# Mutational analysis of a minibinder against a GntR family regulator

The target is a GntR family transcriptional regulator from Thermotogota.

Target sequence: MLQPVEKHSGVPAYVQIIHMIKKEILMGNMTESSRLPPVRELAAIFEVNINTVLKALDKMSQEEIVQSEQGVGYFIRKTQDVNREAMPVLGEAIRKLKQYGIGLEMTKLLLDELWRTDP

Starting binder sequence: SLEFLSEEELFNAIEFQAAKDFQRIRRRERGVSEDDEDYDDDDGMSNEENMREFNEYLERVLRRYQ

In silico complex, binder last:
């Protein structure tokens, strides 16, 4: 869900915008060829200056996450690298961890450890 | 393609280009590089002021390139 950036988070606003859009793509809420809202609408949604929106769009275009089509707007590119089957696996694991009373911070620590040491 | 754009799509395309030009003009006026304009705590311009100035610029663009 797109929402205003956190003004005092220590993360630059344009980075927050990029993260939110990437999340919507991973969750399946934005798909290939979906058109992003116009620049003024994005600025209003995120509560940022026009310049910040343009920087986020430019960075995402450089990463080939979005593409400008002849000035009509930015569209989501086909993301063949996204493995949609991984999201249900992660969701089920989190559900089970919550059942055992394991919170977010402990989950992060466990993920760090397991990812580095190879399951 | 540009075969048939809705009025909204055409306006959005003009708006997008105007936003890029607006950013370029402001940076040139300030003598700043491309990558340090998105942090403007000392600029004194709120998001509302930024939007108002952009809307005024956009209106001039629309009148000039009808």
């Amino acid at each position: 869900m797109l929402q205003p950036v956190e003004k005092h988070s220590g993360v630059p606003a344009y980075v927050q915008i990029i993260h939110m859009i990437k999340k919507e793509i991973l969750m399946g809420n934005m798909t290939e060829s979906s058109r992003l809202p116009p620049v003024r609408e994005l600025a209003a949604i995120f509560e940022v200056n026009i310049n910040t929106v343009l920087k986020a769009l430019d960075k995402m275009s450089q990463e080939e996450i979005v593409q400008s089509e002849q000035g009509v707007g930015y569209f989501i590119r086909k993301t063949q690298d996204v493995n949609r089957e991984a999201m249900p696996v992660l969701g089920e694991a989190i559900r089970k961890l919550k059942q055992y009373g394991i919170g977010l911070e402990m989950t992060k620590l466990l993920l760090d450890e397991l990812w580095r040491t190879d399951p | 393609s540009l075969e048939f754009l809705s009025e909204e799509e055409l306006f959005n395309a003009i708006e997008f280009q105007a936003a890029k030009d607006f950013q370029r003009i402001r940076r040139r006026e300030r003598g700043v590089s491309e990558d340090d304009e998105d942090y403007d705590d000392d600029d004194g311009m709120s998001n509302e002021e930024n939007m108002r100035e952009f809307n005024e610029y956009l209106e001039r663009v629309l009148r000039r390139y009808q």

All structures described here, and all judgements of whether a mutation helps, harms or preserves binding, are computed rather than measured.

1. Predicted binding of the starting design to the target, given L5→F and A19→Q, drops sharply. Binder L5, in a loop, originally rests against target V72, while A19, in the first helix, meets target L54. The variant cannot be placed reliably on the target. Both mutations enlarge a side chain at a nonpolar contact, so crowding is plausible at either site. The starting design remains the incumbent, the best design so far.

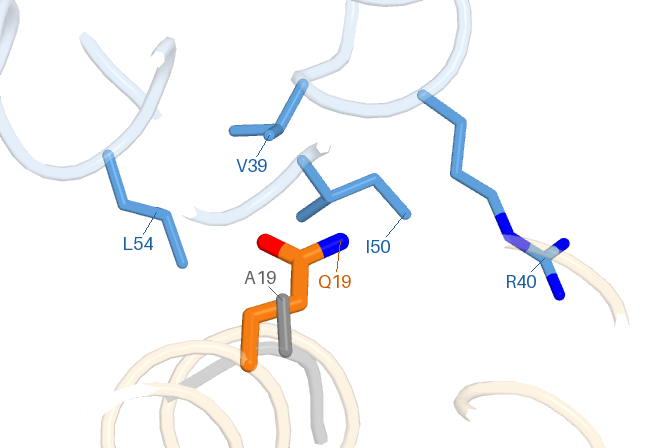
Binder mutation A19→Q, with the old side chain in gray, the new one in orange, and target V39, R40, I50 and L54 in blue. Here and below, any dashes link polar atoms that lie close in one sampled model; the discussion ignores those that don't recur across predictions.

2. Should F4→G and N47→S be made, recognition of the target is expected to improve. Binder loop position 4 has no lasting contact before or after. In the second helix, N47 hydrogen-bonds to the backbone of target E47 and N49 and touches V48; serine gives up those bonds and sits against E47 and V48. A smaller residue may fit better here, although the contacts do not clearly explain the gain. Both mutations are carried forward.

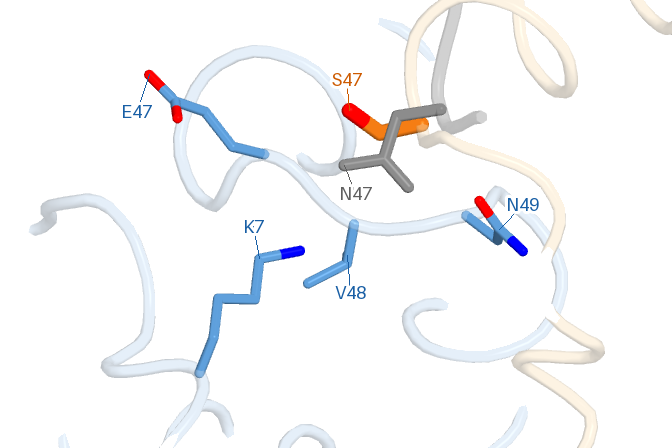
Binder mutation N47→S beside target K7, E47, V48 and N49.

3. The model says that L5→S with D42→T greatly weakens the interface. In the incumbent, binder L5 only grazes target G71 and V72, and D42, in the loop between the helices, hydrogen-bonds to target N49. No dependable bound structure emerges for the variant. Threonine lacks aspartate's charge and may not sustain that bond, though the loss of leucine's nonpolar surface could also matter. Neither mutation is kept.

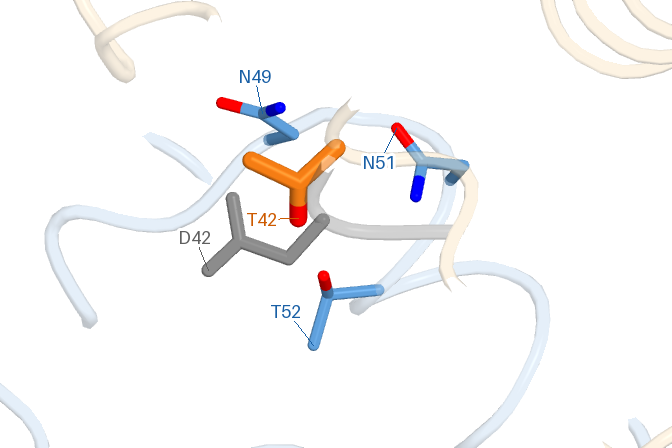
Binder mutation D42→T with target N49, N51 and T52.

4. The variant carrying K20→E and N55→I, set against the incumbent, is a weaker predicted binder. Position 20, in the binder's first helix, touches target L54 with either charge. In the second helix, isoleucine replaces a hydrogen bond to target R40 with simple packing, and binder F54 loses its contact with that arginine. Poorer engagement of R40 is a reasonable explanation, but the charge reversal may contribute. The incumbent stands.

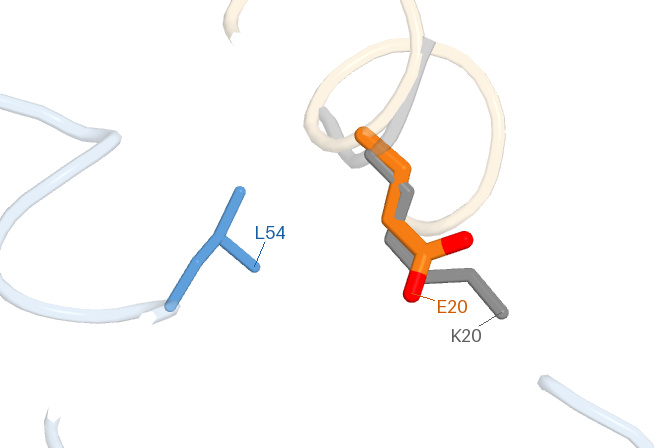
Binder mutation K20→E next to target L54.

5. For F16→E with Q23→R, the prediction is that binding is far down. Both positions lie in the binder's first helix, where F16 lies against target V39 and Y74, and Q23 against target N51 and L54. The variant's placement is uncertain. A carboxylate is costly to bury against nonpolar side chains, which suggests one cause without excluding an effect of the arginine. The pair is discarded.

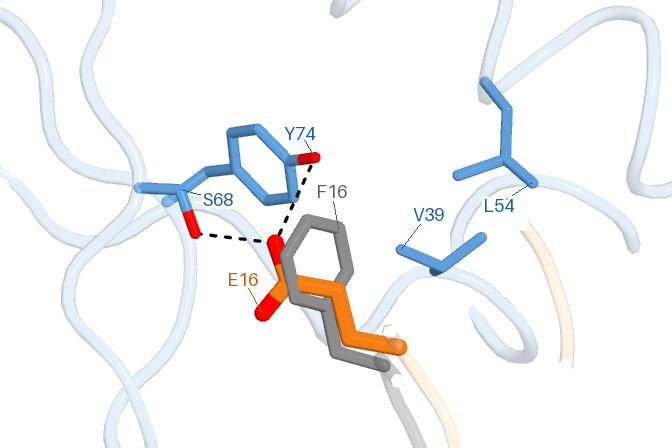
Binder mutation F16→E among target V39, L54, S68 and Y74.

6. Computed binding, given E9→G and A13→R, falls steeply. Early in the incumbent's first helix, E9 brushes target G71 and V72, and A13 sits against G71. The model finds no convincing arrangement for the mutated complex. Arginine may be too large for this close approach to the target loop, and glycine may destabilize the helix. The incumbent is unchanged.

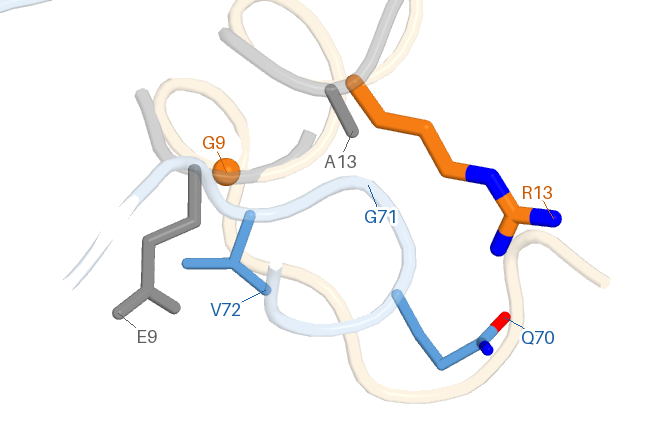
Binder mutations A13→R and E9→G near target Q70, G71 and V72.

7. Should E15→Y and K20→Q be made, recognition is predicted to deteriorate severely. Binder E15, in the first helix, lies along target R40 and forms a salt bridge with it, while K20 contacts target L54. The new contacts cannot be assigned with confidence. Tyrosine cannot supply the negative charge that complements R40, a likely cost, although its effect is not separated from that of K20→Q. Neither is retained.

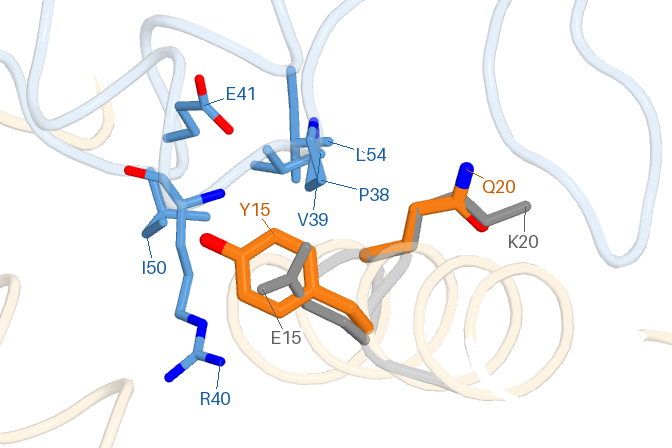
Binder mutations E15→Y and K20→Q, laid onto the earlier design's pose, with target P38, V39, R40 and L54.

8. According to the model, E15→G with F16→L weakens the interface drastically. The mutations remove the binder's salt bridge to target R40 and alter the neighbouring side chain that covers target V39 and Y74, and no trustworthy complex results. Glycine sacrifices both charge and helix stability, whereas leucine stays hydrophobic, so chemistry casts more suspicion on E15→G. This variant alone cannot settle the matter, and it is set aside.

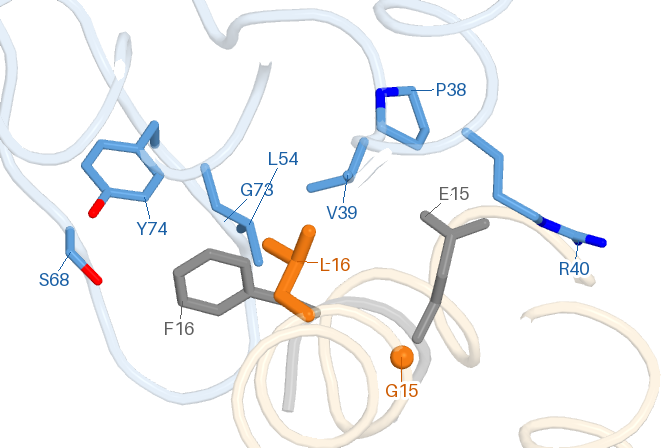
Binder mutations F16→L and E15→G, superimposed on the earlier design's pose, with target V39, R40 and Y74.

9. The N12→L and M45→Q variant is a stronger predicted binder than the incumbent. Position 12, in the binder's first helix, keeps its contact with target P38, and loop position 45 remains at the margin of target N49. Binder D42 additionally settles against N49. Leucine plausibly suits the nonpolar proline ring better than asparagine does, but a subtle adjustment of the loop could also account for the gain. Both mutations enter the incumbent.

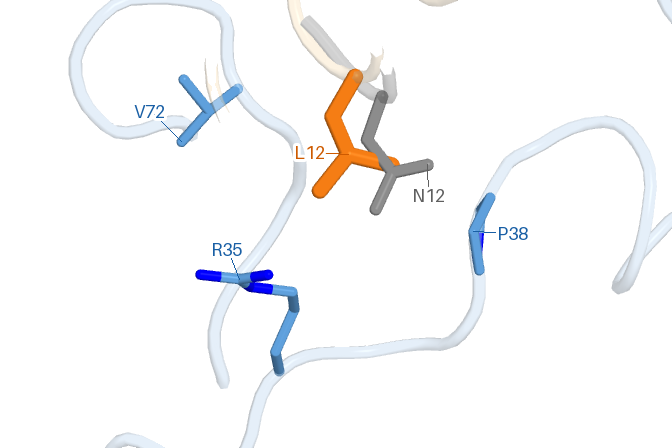
Binder mutation N12→L beside target R35, P38 and V72.

10. The call for F11→W with F54→R is that modelled binding is down by a wide margin. Binder F11, in the first helix, only skims target R40, whereas F54, in the second, leans on both R40 and I50. The variant has no well-defined position on the target. Arginine at 54 would bring positive charge beside R40 and withdraw an aromatic partner from I50; the bulkier tryptophan may also interfere. Both are rejected.

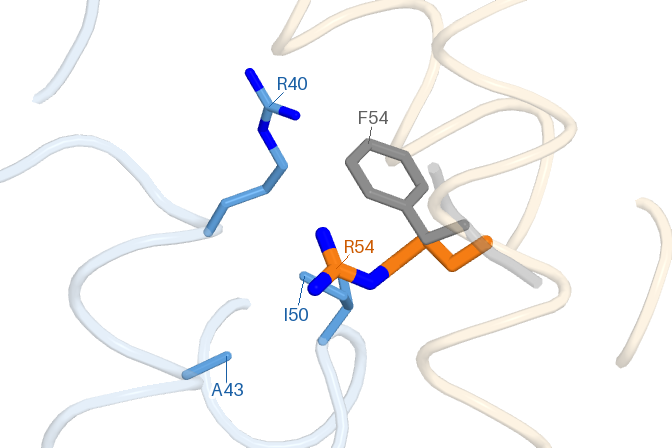
Binder mutation F54→R, laid onto the earlier design's pose, with target R40, A43 and I50.

11. Predicted binding to the target, given E8→W and K20→M, drops. In the binder's first helix, E8 has no persistent partner, while tryptophan reaches target R35. Methionine preserves the contact of K20 with target L54, and binder D41 gains a backbone hydrogen bond to target N51. These added contacts do not explain the decline, and they show that a more extensive interface need not be a better one. The incumbent is retained.

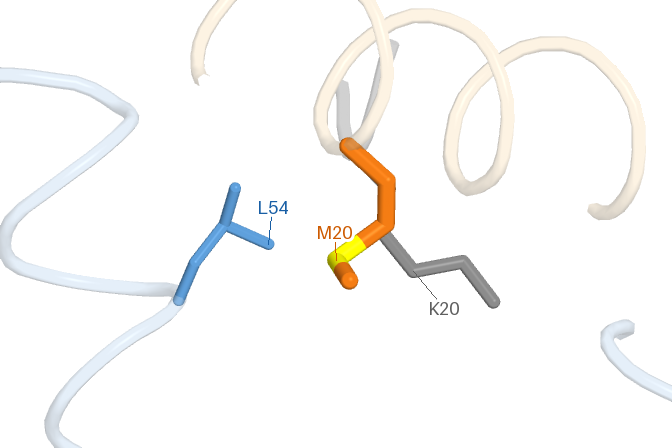
Binder mutation K20→M next to target L54.

12. Should F16→R and A19→K be made, recognition is expected to deteriorate greatly. In the incumbent, F16 is set against target V39, G71 and Y74, and A19 against target L54. The model cannot dock the variant with any certainty. Long, charged side chains probably suit this largely nonpolar surface poorly. Variants with either charge at binder position 16 have now fared badly, though each carries a second mutation. Neither change is adopted.

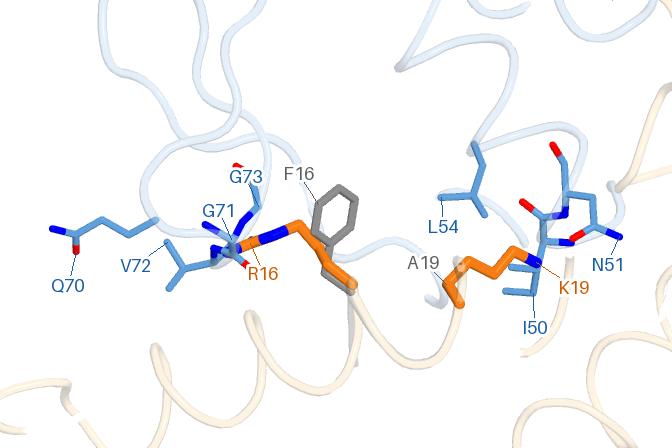
Binder mutations F16→R and A19→K, superimposed on the earlier design's pose, with target I50, L54, G71 and V72.

13. The model indicates that N50→Y with L58→V severely weakens the interface. In the binder's second helix, N50 touches target N49 and hydrogen-bonds to the backbone of target I50, while L58 lies against target R40. The variant's binding mode is unresolved. Tyrosine is unlikely to reproduce the bonding geometry of a compact amide, and valine is both shorter than leucine and less favorable in a helix. The incumbent stays.

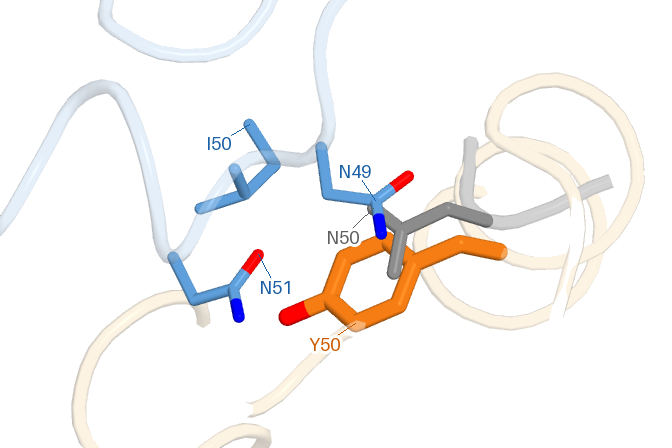
Binder mutation N50→Y with target N49, I50 and N51.

14. The variant combining F16→L and D42→E, compared with the incumbent, is computed to bind more strongly. Binder L16 keeps target G71 and Y74 as partners and exchanges V39 for G73, while binder E15 picks up V39. In the loop, D42 engages only target N49. The longer glutamate forms a salt bridge with target K7, lies against V48, N49 and T52, hydrogen-bonds to T52, and makes backbone hydrogen bonds with N49. Binder D41 also gains a backbone bond to N49, although binder R27 now approaches the like-charged target K55. The richer polar network probably helps, but neither mutation is tested alone. Leucine's acceptability here points to E15→G as the main liability in variant 8. Both mutations are carried forward.

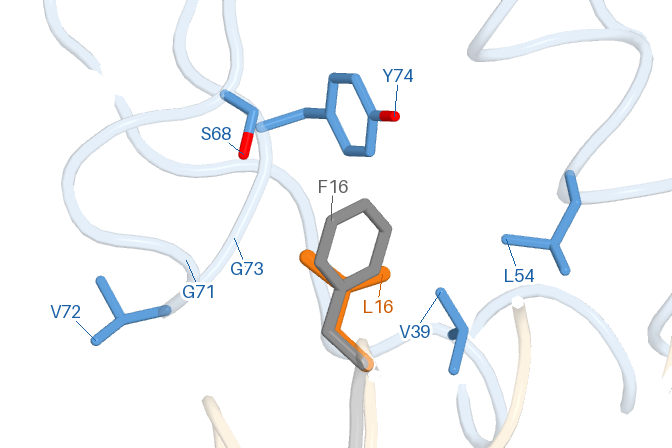
Binder mutation F16→L among target V39, G71, G73 and Y74.

15. For F22→Y with D43→E, predicted binding is essentially flat. Position 22, in the binder's first helix, makes only glancing contact with target N51 with either ring. Loop position 43 loses its faint contact with target N49, and binder E42 loses a backbone hydrogen bond to the same residue. Conservative changes at the rim of the interface appear to be tolerated, but they bring no advantage and are not kept.

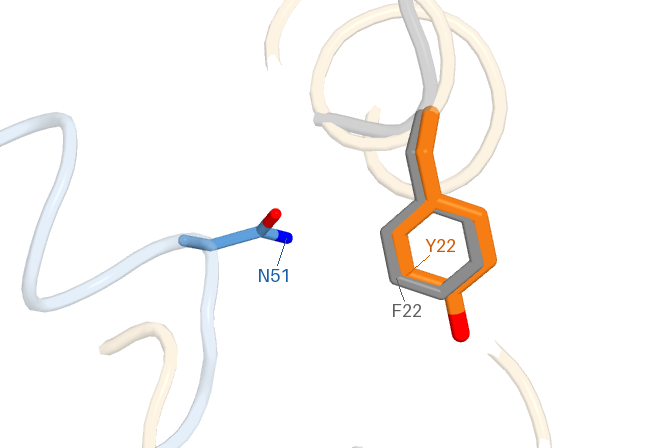
Binder mutation F22→Y near target N51.

16. Modelled binding, given Q23→M and R26→Q, rises. In the binder's first helix, methionine gives up the hydrogen bond from Q23 to the backbone of target N51 but still lies across N51 and L54. Where R26 scarcely reaches N51, glutamine hydrogen-bonds to it. Binder D41 also gains a bond to N51, while E42 loses a backbone bond to target N49. The pair may divide the work well, with methionine matching the nonpolar L54 and glutamine the amide of N51. This variant becomes the incumbent.

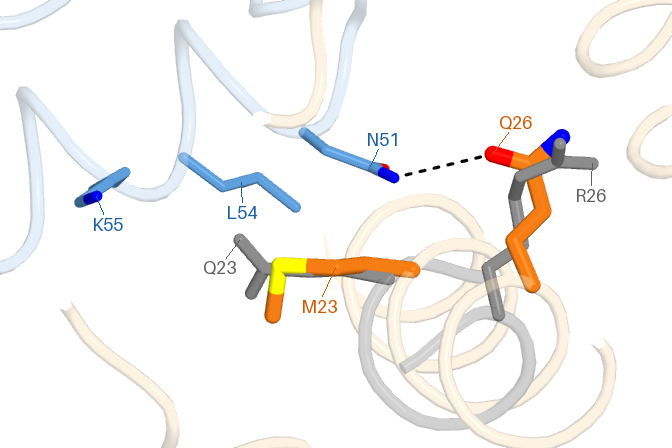
Binder mutations Q23→M and R26→Q with target N51, L54 and K55.

17. Should E15→D and L16→N be made, recognition is predicted to deteriorate sharply. Binder D15 keeps the salt bridge to target R40 but no longer reaches V39, and N16 trades packing against target G71 and Y74 for a hydrogen bond to the V39 backbone. Binder A19 shifts from target L54 to V39, and binder F22 and M51 acquire contacts with target I50 and A44, respectively. Hydrogen bonds from binder Q26 to target N51 and from binder Y39 to target K55 disappear. These widespread changes suggest that the binder settles into a less favorable position, which the surviving salt bridge cannot offset. Neither mutation is kept.

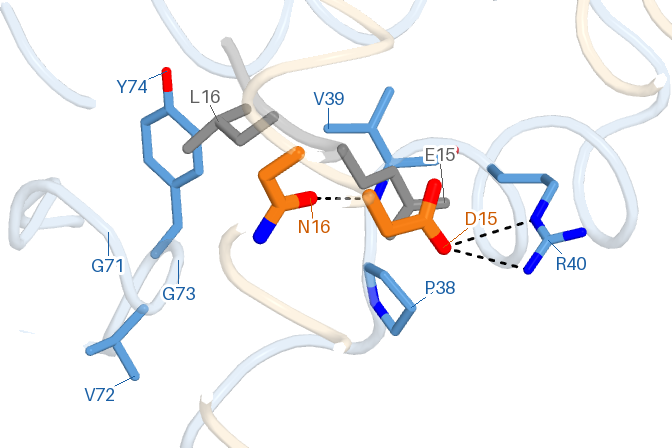
Binder mutations L16→N and E15→D among target V39, R40, G71 and Y74.

The best design overall is variant 16, which carries F4→G, N12→L, F16→L, Q23→M, R26→Q, D42→E, M45→Q and N47→S. It is predicted to bind far better than the starting design, and its interface is modelled with confidence.

Final binder sequence: SLEGLSEEELFLAIELQAAKDFMRIQRRERGVSEDDEDYDDEDGQSSEENMREFNEYLERVLRRYQ

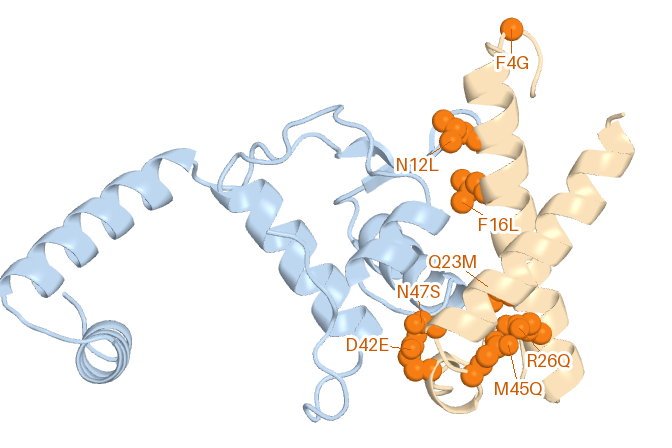
The whole final complex, with the target in pale blue, the binder in pale orange, and side chains that differ from the start as orange spheres.

Because the mutations come in pairs, the preferences of individual positions remain inferences. Along the binder's first helix, the predictions favor a largely nonpolar face: leucine at 12 against target P38 and V72, a hydrophobic residue such as leucine at 16 against target G71 and Y74, and methionine at 23 against target N51 and L54. Small residues appear to suit binder positions 13 and 19, and every variant that replaces K20 fares worse.

Around target R40, the predictions favor glutamate at binder position 15 for its charge and reach, asparagine at 55 for its hydrogen bond, and the nonpolar F54 and L58 for packing. The target stretch from E47 to T52 is best matched by polar side chains of suitable length: serine at binder position 47, asparagine at 50, glutamine at 26, and glutamate at 42, which also pairs with target K7.

The predictions disfavor charged or polar residues at binder position 16, long side chains at 13 and 19, shortening or removal of the acid at 15, a bulky ring at 50, and positive charge at 54, beside target R40.